# Fitting a helical minibinder to a bacterial DNA methyltransferase

A binder for this site on bacterial methylated-DNA--[protein]-cysteine S-methyltransferase has to cover leucine, isoleucine and valine side chains while accommodating the charged groups and exposed loop backbone around them. Burying the former is generally favorable, but stripping water from the latter is costly unless they find new partners.

Target: MAEIQARLLQIAHTIEANADETLSLEQLAKQAAVSPYYLQRKFREMFGISPREYQNAIRIQRMKQLLRQGDTVSGAIYAVGFGSGSRVYEQVNQKIGMTPSDYRSGGQDMHIAFAVRETVFGLLIMAATERGVCFVHFGESIASLIQALHTEFPNALLDPTPDAVSAELDLWIEALELYLASRGPRPDLPLHLRGTAFQVSVWKFLMSIKEGQTMSYKQVAEGIGSPKSYRAVANACGANHIAVLIPCHRVLRGDGQRGGYRWGEERKVRLLEKENPRKIT

Starting binder: MKEDDFDEEFRREIIEDFVEILEILEERGASREEIQALLHLFYRYVGDDSDEARELLDRFRELLRRYRQ

All structures here were modelled, and every verdict rests on prediction rather than measured affinity.

Initially, the binder's first helix lay along target A57, I60, K64 and L67, while its second reached M63, V73 and F82.

## Trial 1: D7S and A37M

With D7S and A37M, computed binding went up. In the binder's N-terminal loop, D7 had paired with target R44 but sat near the like-charged E53; serine gave up both and merely brushed G48. On helix 2, methionine packed against target V73 and S74, where alanine had hardly reached the surface. Either relieved repulsion or fuller packing could have helped, and both mutations were kept.

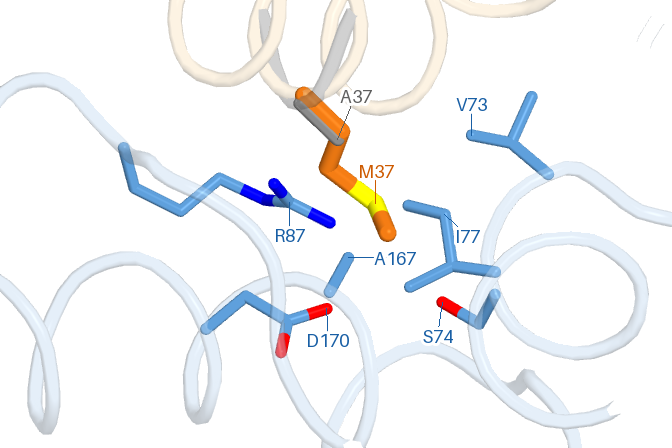
A37M near target V73, S74 and I77, with the old side chain gray, the new one orange and target residues blue. The close-ups each come from a single predicted structure, whose polar contacts are dashed; the text counts only contacts that most of the models share.

## Trial 2: R28Q and Q36R

The R28Q and Q36R variant scored below the best design so far. From helix 1, R28 had hydrogen-bonded to the backbone of target L67, G70 and D71; the shorter glutamine held only L67. Binder position 36 made no stable contact either way, so the lost bonds were the likelier cause.

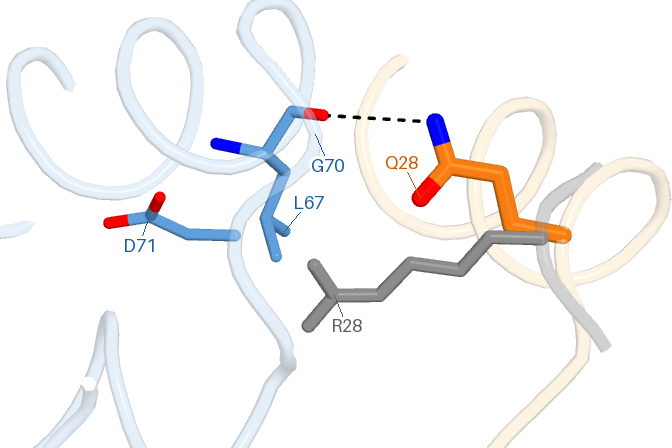
R28Q beside target L67, G70 and D71.

## Trial 3: R28K

R28K alone sent computed binding down. Lysine preserved the charge but lost the backbone hydrogen bonds, only grazing target L67 and R68, and binder M37 slipped off V73. This suggested that the site favored arginine's broad guanidinium group, which can bridge several carbonyls, over positive charge as such.

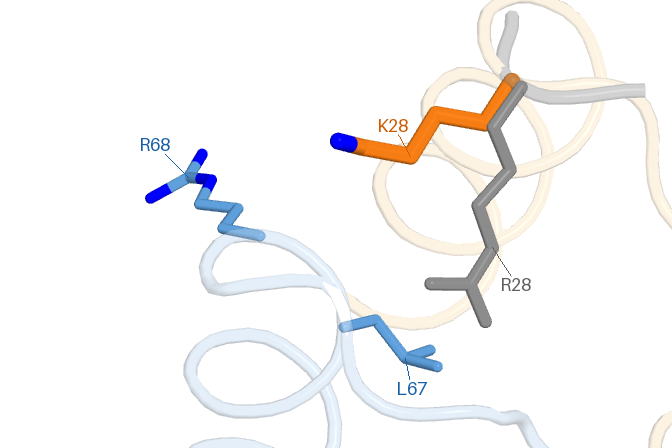
R28K beside target L67 and R68.

## Trial 4: I21V and L41Q

Computed binding fell sharply with I21V and L41Q. On helix 1, valine still packed on target K64 and L67. On helix 2, glutamine kept leucine's contact with target F82 but lost M63, and binder Y45 left F82. A polar amide in this hydrophobic patch was the more obvious suspect, although neither mutation was tested alone.

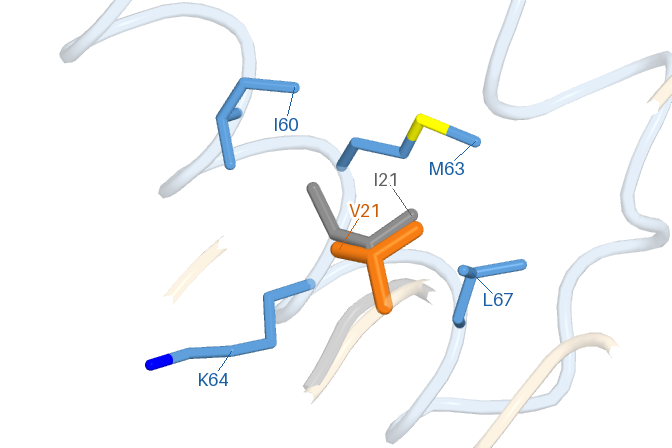
I21V among target I60, M63, K64 and L67.

## Trial 5: E33P and R44S

Together, E33P and R44S scored far below the best design so far. Neither helix 2 position touched the target consistently, before or after, yet binder F6 lost target G48 and binder Y45 lost F82. Proline and serine both favor helices less than the residues they replaced, so the damage may have been indirect.

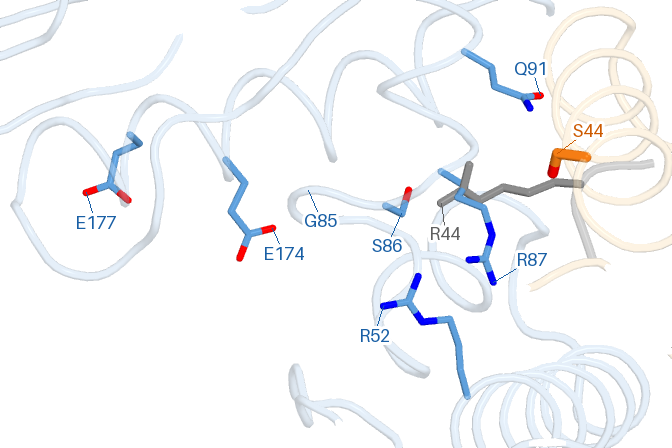
Binder R44S with target R52, S86 and R87.

## Trial 6: L38V

L38V brought computed binding up and was carried forward. This helix 2 residue exchanged a marginal contact with target M63 for an equally marginal one with V73. As the binder resettled, its D17 packed onto target K64 and its L25 loosened from V73. The smaller side chain may have allowed better seating, but the contacts offered no clear explanation.

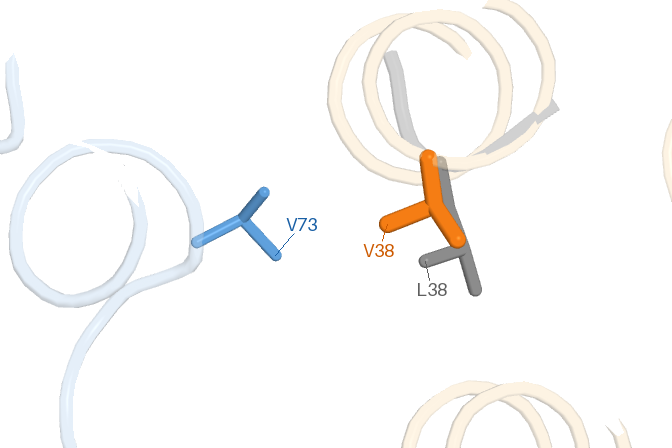
L38V beside target V73.

## Trial 7: F6Y and Y45F

The pairing of F6Y with Y45F scored above the best design so far, and both stayed. The binder adopted a different pose. In its loop, F6 had rested on target G48, whereas tyrosine packed on R52 and E53 and hydrogen-bonded to R52. On helix 2, F45 retained tyrosine's contacts with target N56, I60 and F82. Plausibly, a hydroxyl suited the charged patch better than the largely nonpolar one.

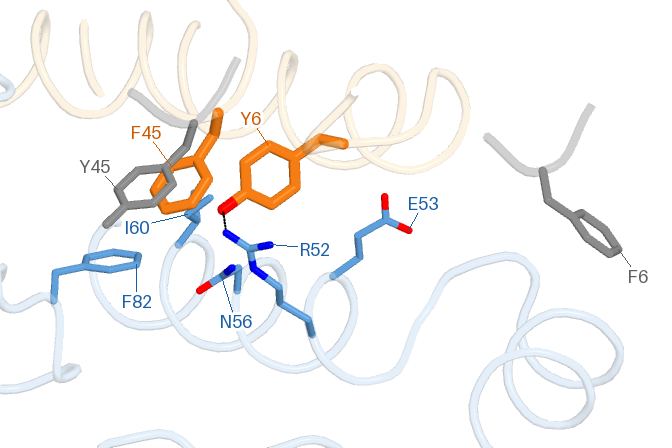
F6Y and Y45F with target R52, E53, N56, I60 and F82.

## Trial 8: E9N and F45Y

Computed binding went down with E9N and F45Y. On helix 1, asparagine lost glutamate's faint contact with target G48 and I49, while the restored tyrosine kept the same partners as F45. Elsewhere, binder S7 lost its hydrogen bonds to target E53, bonding to G48 instead, and binder F10 came off E53. That rearrangement may explain the decline, but it could not be assigned to either mutation.

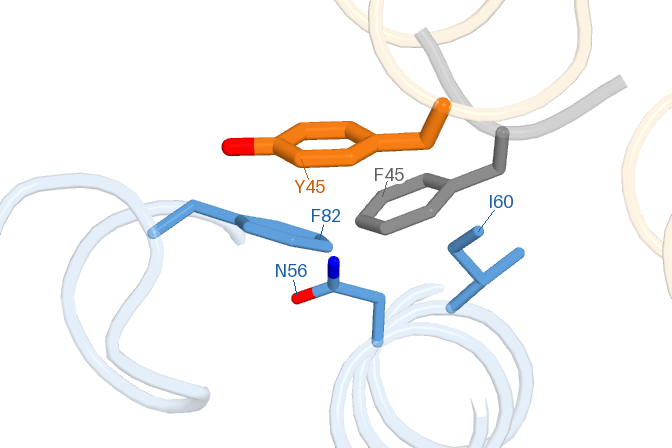
F45Y against target N56, I60 and F82.

## Trial 9: E13L and Q36H

E13L with Q36H also scored below the best design so far. On helix 1, leucine lost glutamate's light touch on target I49 and A57. Binder Q36 had by now come to hydrogen-bond to target Y89 and pack on Y89 and Y103, and histidine did neither. The bonds from binder S7 to target E53 vanished again, so losses in either region could have contributed.

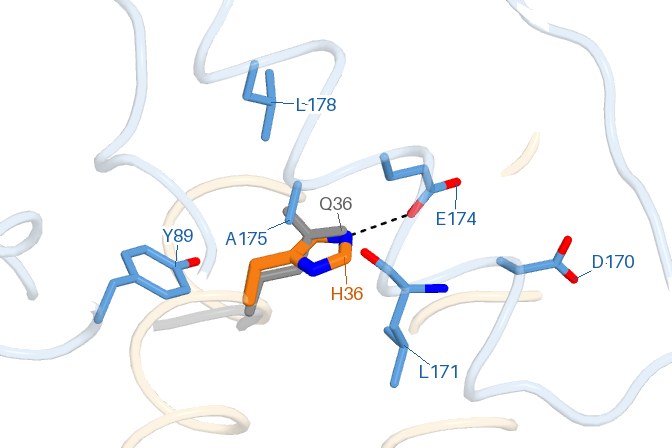
Q36H with target Y89, L171 and E174.

## Trial 10: L39F and L64V

A large drop in computed binding followed L39F and L64V. On helix 2, L39 had packed on target I96, but phenylalanine found no lasting partner, and binder Q36 stopped packing on Y89. Binder position 64, on helix 3, stayed clear of the target. Altered packing between the binder's own helices was a possible cause.

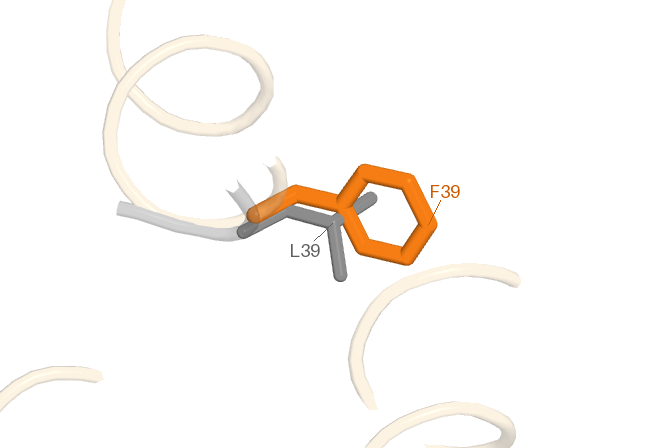
L39F, with no target residue close enough to be drawn.

## Trial 11: D17I

On its own, D17I scored far below the best design so far. The helix 1 aspartate had packed against target K64 and formed a salt bridge with it. Isoleucine instead touched I60, and the binder took up a different pose. In this sequence, the new nonpolar contact apparently did not compensate for leaving K64.

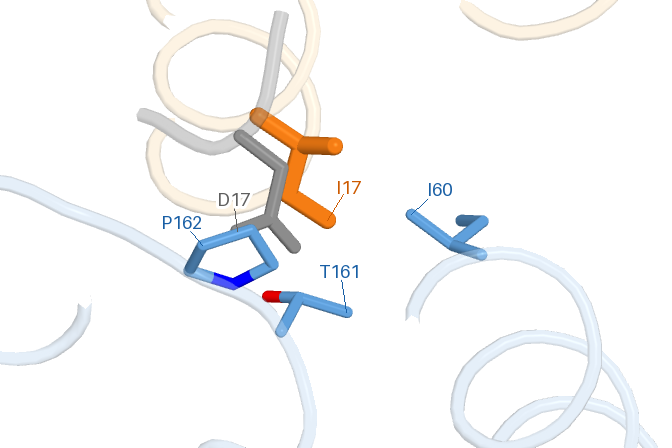
D17I with target I60, T161 and P162.

## Trial 12: E13L, D17I, V19R and Y67K

When E13L, D17I, V19R and Y67K came together, computed binding went up, and all four were kept. This time binder I17 packed on target I60, Q61 and K64, and binder Y6 gained a hydrogen bond to N56. Binder L13 only skimmed target I49 and A57, while R19 on helix 1 and K67 on helix 3 made no stable target contact.

E13L and D17I had each appeared in a losing variant, so their effects seemed to depend on context. Perhaps the added positive charges helped stabilize a pose in which isoleucine could lie along the nonpolar stem of target K64.

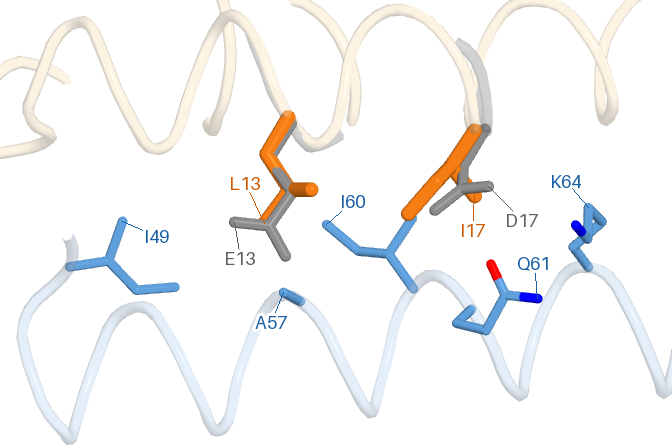
D17I and E13L with target I49, A57, I60, Q61 and K64.

## Trial 13: M1Q, E8P, E52D and L64I

M1Q, E8P, E52D and L64I left computed binding about level, and none was adopted. These positions, in the binder's N-terminal loop and helices 1 and 3, had no persistent target contacts before or after. The proline may have been tolerated because it sat at the start of a helix.

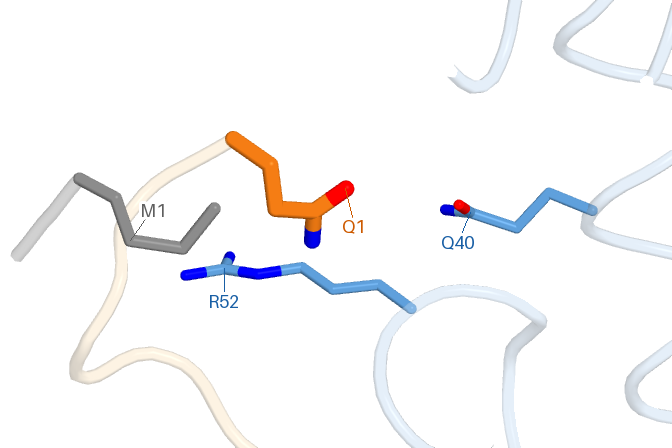
M1Q with target Q40 and R52.

## Trial 14: Y6F, F18M, L25F and R28A

Computed binding dropped steeply with Y6F, F18M, L25F and R28A. Binder F6 still packed on target R52 and E53 but could not hydrogen-bond to N56. Along helix 1, M18 scarcely reached target I60, and A28 abandoned the backbone bonds to L67 and D71. Better packing by F25 on target L67 and V73 evidently did not offset the combined losses.

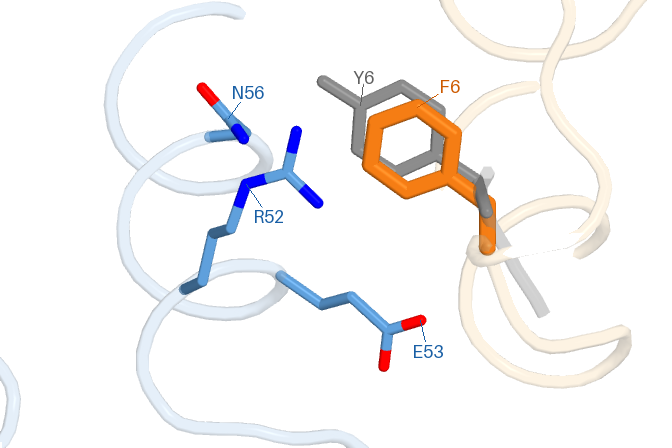
Y6F beside target R52, E53 and N56.

## Trial 15: M1S, F10E, F18Y and E34Q

The variant with M1S, F10E, F18Y and E34Q scored far below the best design so far, and its position on the target could not be reliably modelled. Previously, binder F10 had packed on target E53, N56 and A57, F18 on I60, and E34 on V73, while M1 had no regular partner. Replacing a ring with a carboxylate beside target E53 could have been repulsive, though that remained conjecture.

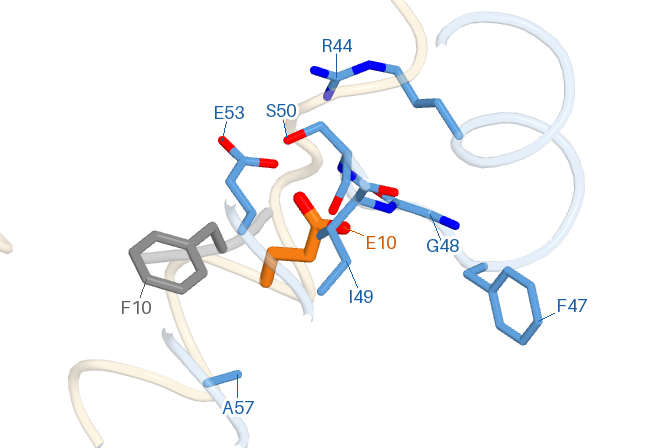
F10E laid onto the earlier design's pose, near target I49, E53 and A57.

## What this target wants from a binder

The best design overall came from trial 12 and scored far above the start, with a confidently predicted interface. It carried F6Y, D7S, E13L, D17I, V19R, A37M, L38V, Y45F and Y67K.

Final binder: MKEDDYSEEFRRLIIEIFREILEILEERGASREEIQMVLHLFYRFVGDDSDEARELLDRFRELLRRKRQ

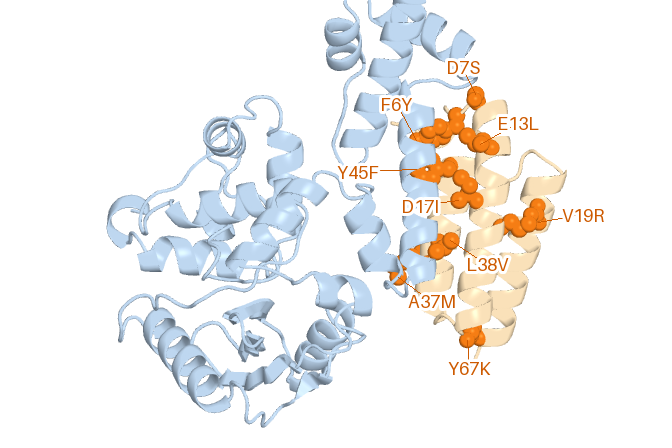
The final complex, with the target pale blue, the binder pale orange and side chains changed from the start as orange spheres.

The predictions favored a hydrophobic center. Binder F10, I14, I17, F18, I21 and I24 followed the target helix from E53 to R68, while M37, V38, L41 and F45 covered the patch around target M63, V73, I77 and F82. At the edges they favored specific polar partners: binder Y6 for target N56, S7 for E53, E20 for K64 and R68, and R28 for the backbone of L67 and D71.

They argued against replacing binder R28, even with lysine, and against removing the D17 salt bridge without accompanying changes. More tentatively, since these mutations came in groups, they disfavored polar residues at binder positions 10 and 41, extra bulk at 39, and helix-weakening substitutions in helix 2.